# Editing a nanobody against a putative bacterial pterin-4-alpha-carbinolamine dehydratase

Target sequence: MHQRLNSTEIDQGLKQLHNWTLDAHNASIHNEWEFDSFKSAMRFFLKIGELAEKLDHHPELLSNFRHIKIRLMTHDAYGLTCKDFELAIEIDQLIKQEFSAHLS

Starting nanobody, numbered sequentially along the chain: QVQLQESGGGLVQPGGSLRLSCAASGTDISGLALGWYRQAPGKERELVASIFTLDVTLYAESVEGRFTISRDNVKNTLYLQMNSLKPEDTAMYYCRDLNTNSWGQGTQVTVSS

Computed backbone of the complex, before any changes:
Amino acid sequence: MHQRLNSTEIDQGLKQLHNWTLDAHNASIHNEWEFDSFKSAMRFFLKIGELAEKLDHHPELLSNFRHIKIRLMTHDAYGLTCKDFELAIEIDQLIKQEFSAHLS
Amino acid sequence: QVQLQESGGGLVQPGGSLRLSCAASGTDISGLALGWYRQAPGKERELVASIFTLDVTLYAESVEGRFTISRDNVKNTLYLQMNSLKPEDTAMYYCRDLNTNSWGQGTQVTVSS
């Protein structure tokens, strides 16, 4: 059973992230990106799949052409856990390290 | 089931340094998400630093640049290196497994001239 984060822990985590938005019920965080090409968007999508498998934690991952949306939540905890924040941190680092030049 | 024991606290002057240790037993810490919390008198316990399963770290704004979390998988020990200490860092410091509610017993840090 994963421990649900309290509002203070969520706020601390969000300040360390780039452009992630907390929903109105403090139950999920989300972000989105526009890529310069469909190929770049699909490469990002596949890299997210690899991260999700490595961390054994899977996002809501939506693709519309060059637009990618990600929402993170821990279903069994009915909210956010440290697994959500670890995946979000890894996604931010992936963007910074490999995809920043491919964003519109 | 990890068992955690903090040490290394003490009295230190402002500007000084301390290194806290959190010895773990019962399981390997490699692959755990671990954190340091602190609680000052009359305040709620707050997360100070965390290290996640892939060794990514986060810090509270109040300690960023001054504190460093790390782990030594051979010694099965989590560390908090605290530099440039301030009186407001005075608190009981706890280590914790972030996925399970497993806590250490705490070690006192007092920053005072």

All structures and binding outcomes here are computed predictions, not measurements.

## Round 1: V56S

Binder V56, in CDR2, rests against target I89 and E90. Once V56S is made, the predicted interaction is greatly strengthened, and this design becomes the reference for further edits. Serine only grazes target E86, I89, E90 and Q93. This largely polar patch may accommodate it more easily than a branched hydrophobic side chain.

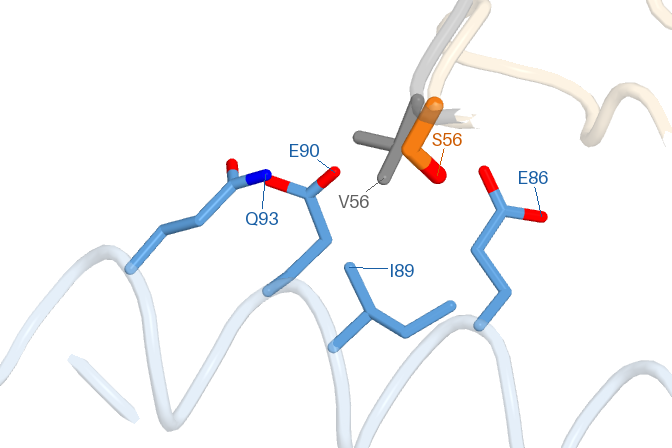
V56S beside target E86, I89, E90 and Q93, with the old side chain gray, the new one orange and target residues blue. Dashes in these pictures mark polar contacts in a single prediction; the text goes by what most predictions agree on, which may be fewer bonds.

## Round 2: S56H

Binder S56 lightly contacts target E86, I89, E90 and Q93. Binding is evaluated for S56H, which is predicted to hurt it badly, so serine stays. Histidine leans on target I89, while hydrogen bonds from the binder's Y59 backbone to target Q16 and from binder N99 to target H2 disappear. The rigid ring may shift the whole binder.

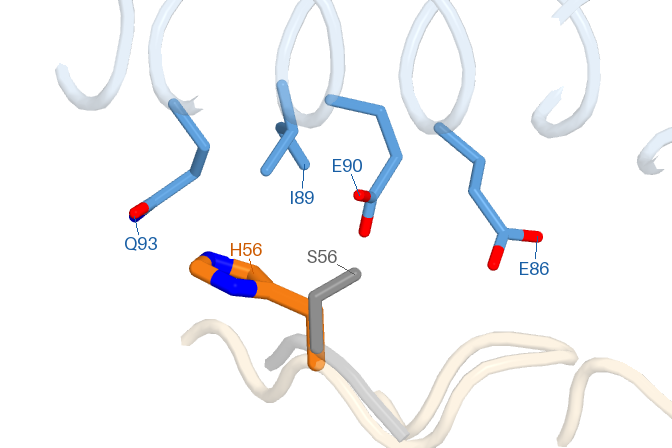
S56H with target E86, I89, E90 and Q93.

## Round 3: T57N

Binder T57, in CDR2, makes no consistent contact with the target. Introducing T57N lowers predicted affinity, and the edit is dropped. Asparagine makes none either, so the contacts do not explain the loss.

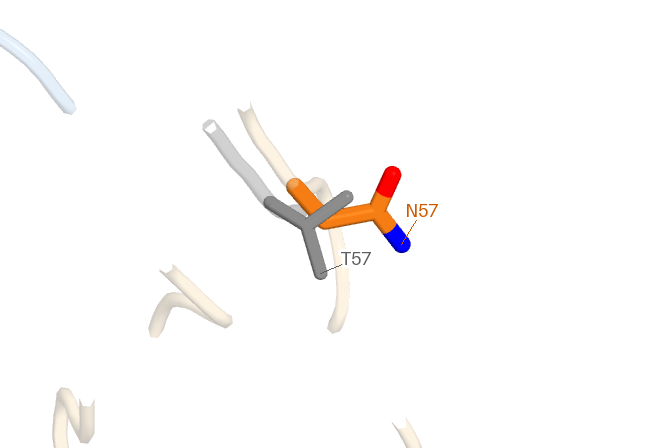
T57N, with no target residue near enough to draw.

## Round 4: R96N

In the reference, binder R96 of CDR3 brushes target Q3 and E9. Once R96N is made, the modelled interaction is undermined, so arginine stays. Asparagine does not engage the target, and binder framework residue Y37 loses its hydrogen bond to E9. Arginine's reach and positive charge probably help hold this acidic spot.

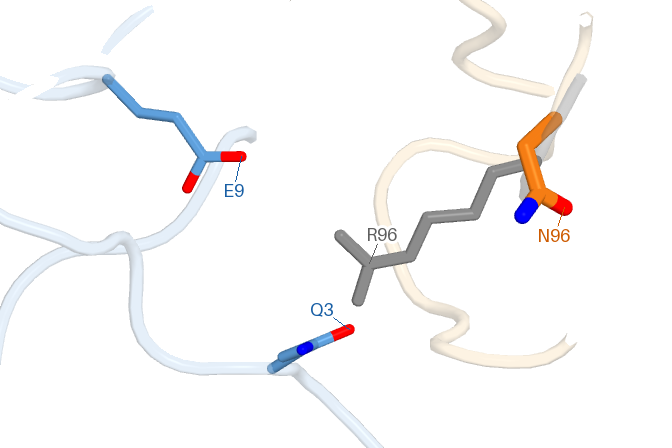
R96N with target Q3 and E9.

## Round 5: L98W

Binder L98, in CDR3, sits against target C82. On evaluation, L98W neither helps nor hurts predicted binding, and the reference stands. Tryptophan keeps that contact, and binder A33 now meets C82 too. There seems to be room for a larger hydrophobic group, but little reward.

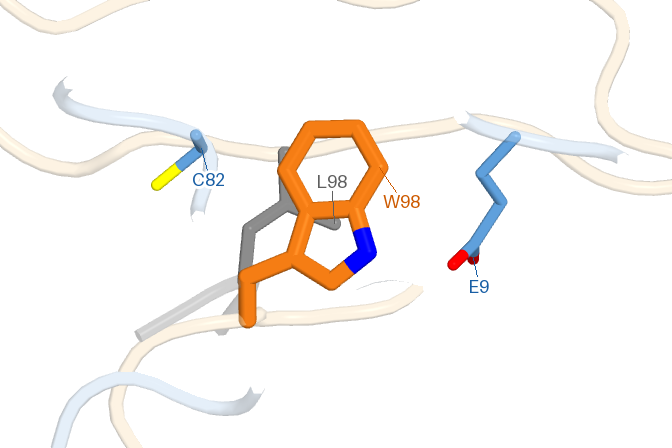
L98W with target E9 and C82.

## Round 6: Y59F

Binder Y59, in CDR2, hydrogen-bonds through its backbone to target Q16. Introducing Y59F keeps predicted affinity about the same, and the edit is not adopted. The backbone bond survives, which suggests that the tyrosine hydroxyl is dispensable.

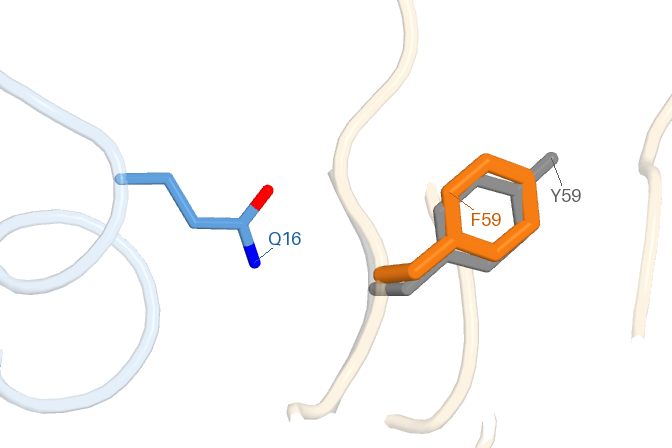
Y59F with target Q16.

## Round 7: S56R

Binder S56 skims the target helix between E86 and Q93. Once S56R is made, the computed interaction is preserved at about the level of the reference, which keeps serine. Arginine lies along target I89 and Q93 and forms a salt bridge with E90, but binder N99 loses its hydrogen bond to target H2. These changes may cancel, and size alone does not appear to be the limit here.

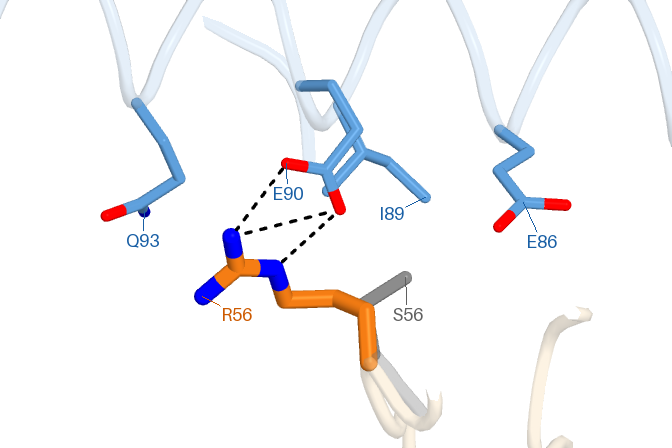
S56R with target E86, I89, E90 and Q93.

## Round 8: L58D

Binder L58, in CDR2, nestles against target Q16 and I89. Binding is evaluated for L58D, which is predicted to damage it severely, so leucine stays. The binder can no longer be placed reliably on the target. A likely cause is the cost of putting a charge against hydrophobic I89.

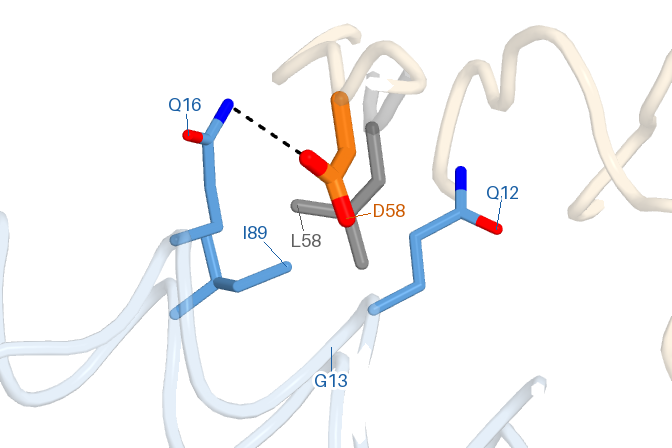
L58D with target Q12, G13, Q16 and I89.

## Round 9: S56D

Binder S56 makes glancing contact with target E86, I89, E90 and Q93. Introducing S56D sharply lowers predicted affinity, and the edit is discarded. No trustworthy binding arrangement emerges, so repulsion from the two glutamates is only an inference.

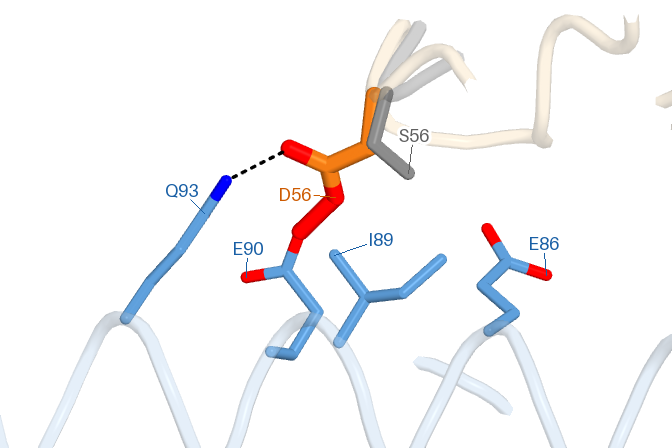
S56D with target E86, I89, E90 and Q93.

## Round 10: L98T

Binder L98 lies against target C82. Once L98T is made, the predicted interaction is much weaker, so leucine is retained. Threonine scarcely reaches target Q3 and C82. Since leucine and tryptophan fare alike, the position seems to need a sizeable hydrophobic side chain.

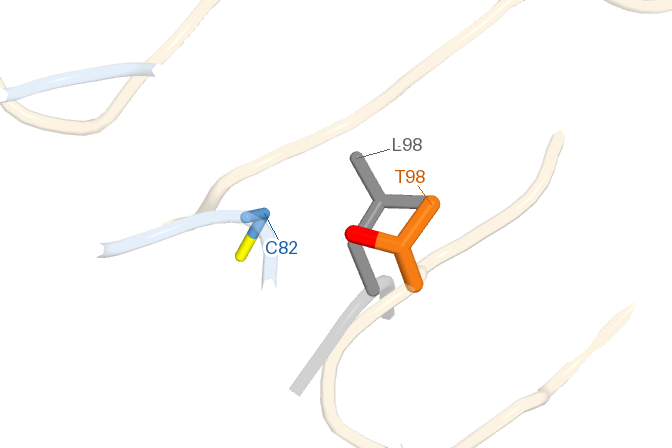
L98T with target C82.

## Round 11: N99D

Binder N99, in CDR3, hydrogen-bonds to target H2 and pairs backbone to backbone with Q3. On evaluation, N99D helps predicted binding and enters the reference. Aspartate keeps both bonds and settles against target H2 and C82. Its negative charge may suit the neighbourhood of target K83, although no salt bridge appears at this stage.

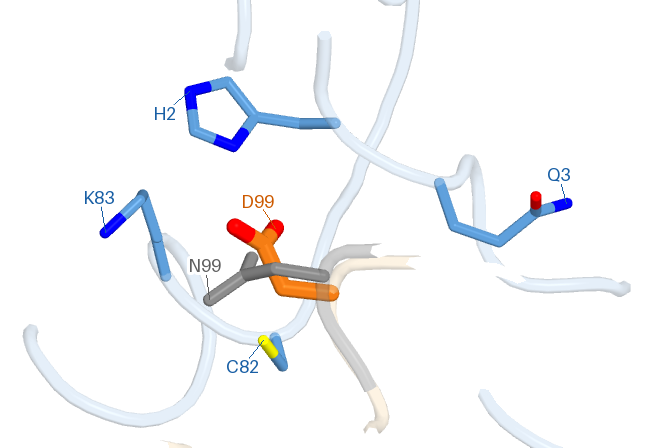
N99D with target H2, Q3, C82 and K83.

## Round 12: A33I

Binder A33, in CDR1, touches target C82 in the current reference. Introducing A33I raises predicted affinity, and the edit is carried forward. Isoleucine spans target C82, K83 and E86, probably filling space that alanine leaves empty. Binder S56 also gains a hydrogen bond to target Q93, and binder D99 comes up against K83.

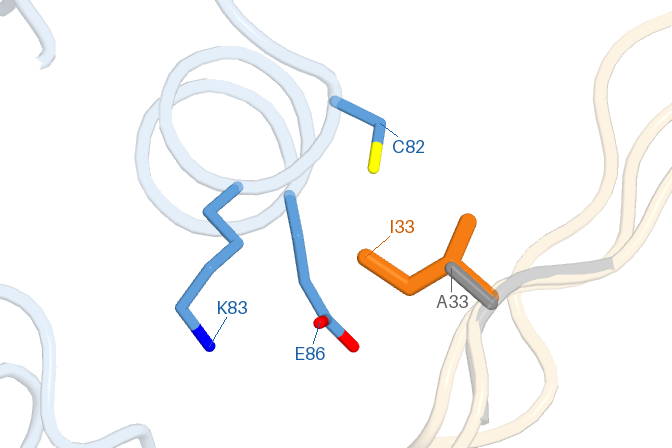
A33I with target C82, K83 and E86.

## Round 13: S56D

Binder S56 now hydrogen-bonds to target E90 and Q93. Once S56D is made in this setting, the modelled interaction is again badly undermined, and serine stays. Aspartate contacts target I89 and bonds to Q93, but its charge sits close to E86 and E90. This supports the repulsion inferred in round 9.

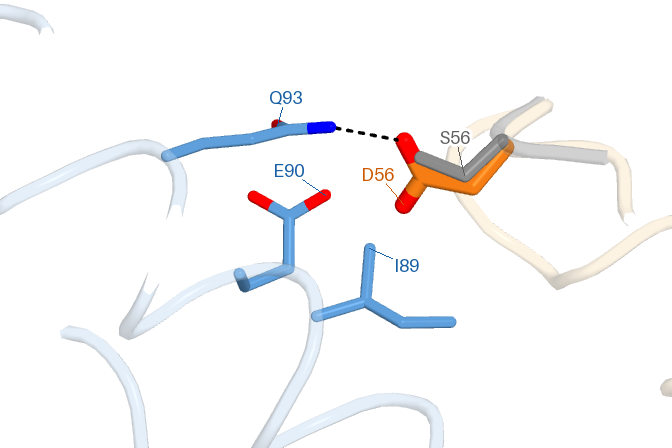
S56D with target I89, E90 and Q93.

## Round 14: D55G

Binder D55, in CDR2, has no lasting partner on the target. Binding is evaluated for D55G, which leaves the prediction about level, so the reference is unchanged. Glycine finds no partner either, suggesting that this side chain matters little. The backbone hydrogen bond from binder L54 to target E86 goes without evident cost.

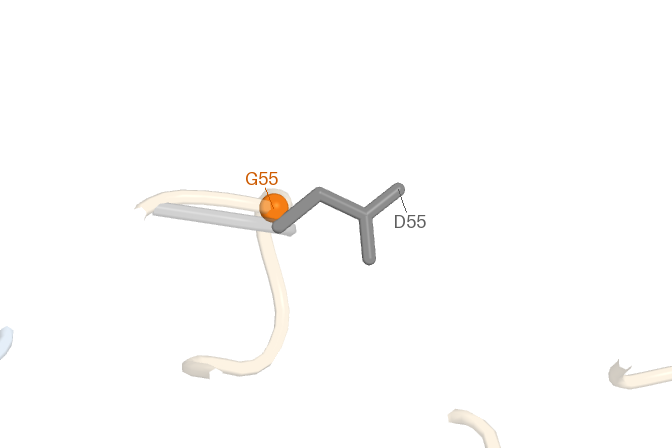
D55G, with no target residue near enough to draw.

## Round 15: L54A

Binder L54, in CDR2, lies across target K54, L55 and E90, and its backbone bonds to E86. Introducing L54A lowers predicted affinity, so leucine is kept. Alanine only brushes target E90, and binder S56 loses its hydrogen bond to that residue. A methyl group is probably too short to bridge this surface.

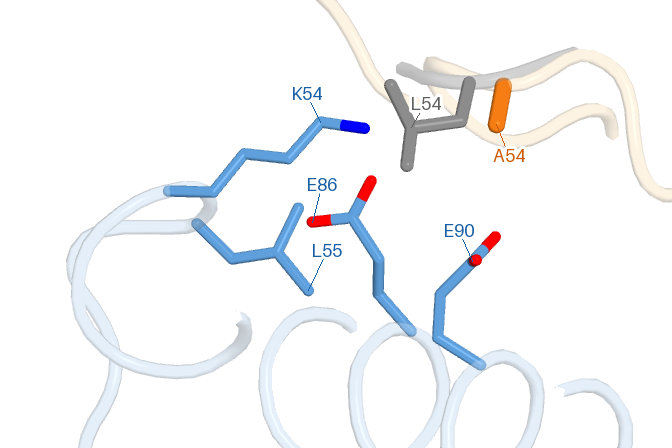
L54A with target K54, L55, E86 and E90.

## Round 16: T53R

Binder T53, in CDR2, sits against target E86 and hydrogen-bonds to it through both backbone and side chain. Once T53R is made, the predicted interaction is strengthened, giving a new reference. Arginine keeps the backbone bond, forms a salt bridge with E86, and reaches target L55, resting on it and bonding to its backbone.

Elsewhere, binder D99 gains a salt bridge to target K83 but leaves C82, and binder L54 loses its backbone bond to E86. The new pairings apparently outweigh both these losses and arginine's closeness to the positive K83.

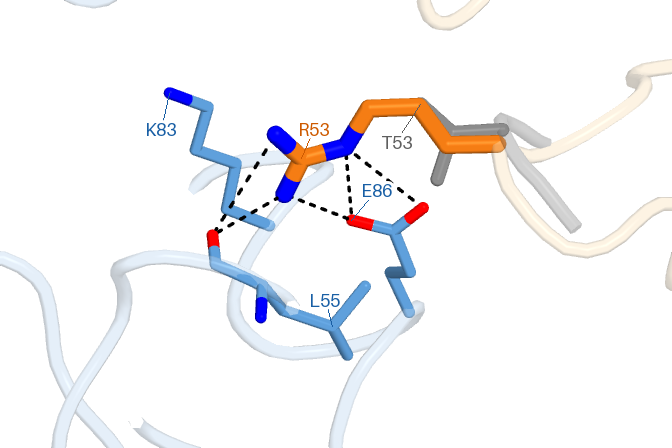
T53R with target L55, K83 and E86.

## Round 17: D99S

Binder D99 hydrogen-bonds to target H2, pairs with the Q3 backbone and forms a salt bridge with K83. On evaluation, D99S hurts predicted binding, so aspartate remains. Serine makes only faint contact with target M1, H2, Q3 and C82. It probably lacks both the reach shared by asparagine and aspartate and the charge that aspartate adds.

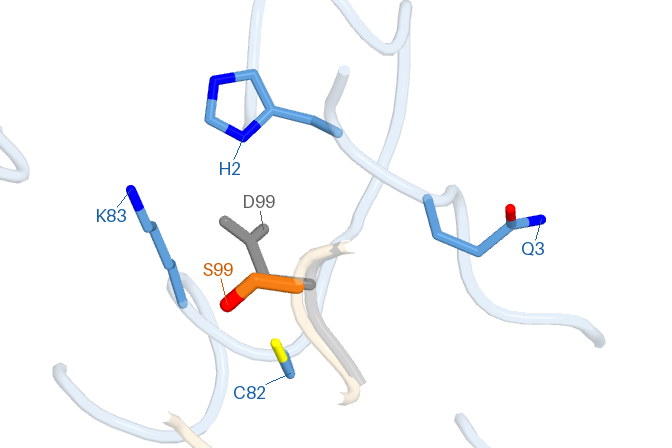
D99S with target H2, Q3, C82 and K83.

## The resulting design

The best design overall is A33I+T53R+V56S+N99D. It is predicted to bind far better than the start, with a confidently modelled interface.

Final sequence: QVQLQESGGGLVQPGGSLRLSCAASGTDISGLILGWYRQAPGKERELVASIFRLDSTLYAESVEGRFTISRDNVKNTLYLQMNSLKPEDTAMYYCRDLDTNSWGQGTQVTVSS

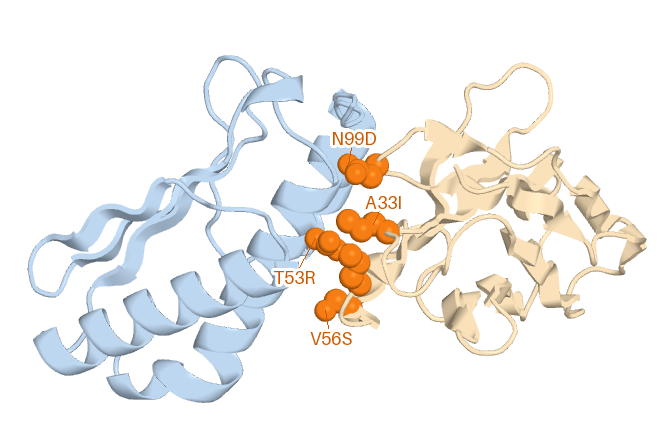
The whole final complex, with the target pale blue, the binder pale orange and side chains that differ from the start as orange spheres.

## What this target wants

The predictions favor a binder that covers the target helix from C82 to Q93 with substantial hydrophobic side chains. Binder I33 and L98 gather around target C82, with tryptophan tolerated at 98. Binder L54 reaches across to target K54 and L55, and binder L58 meets target Q16. Binder F52 also lies over target C82, E86 and I89, though no edit tests it.

Around this core, the predictions favor complementary charge: binder R53 against target E86, binder R96 against target E9, and binder D99 against target K83 and H2. At binder position 56, small polar serine is favored, and flexible, positive arginine does about as well where it is tried.

The changes to avoid, on these predictions, are aspartate at binder position 56 or 58, valine or histidine at 56, asparagine at 57, and shorter side chains at 54, 96, 98 or 99.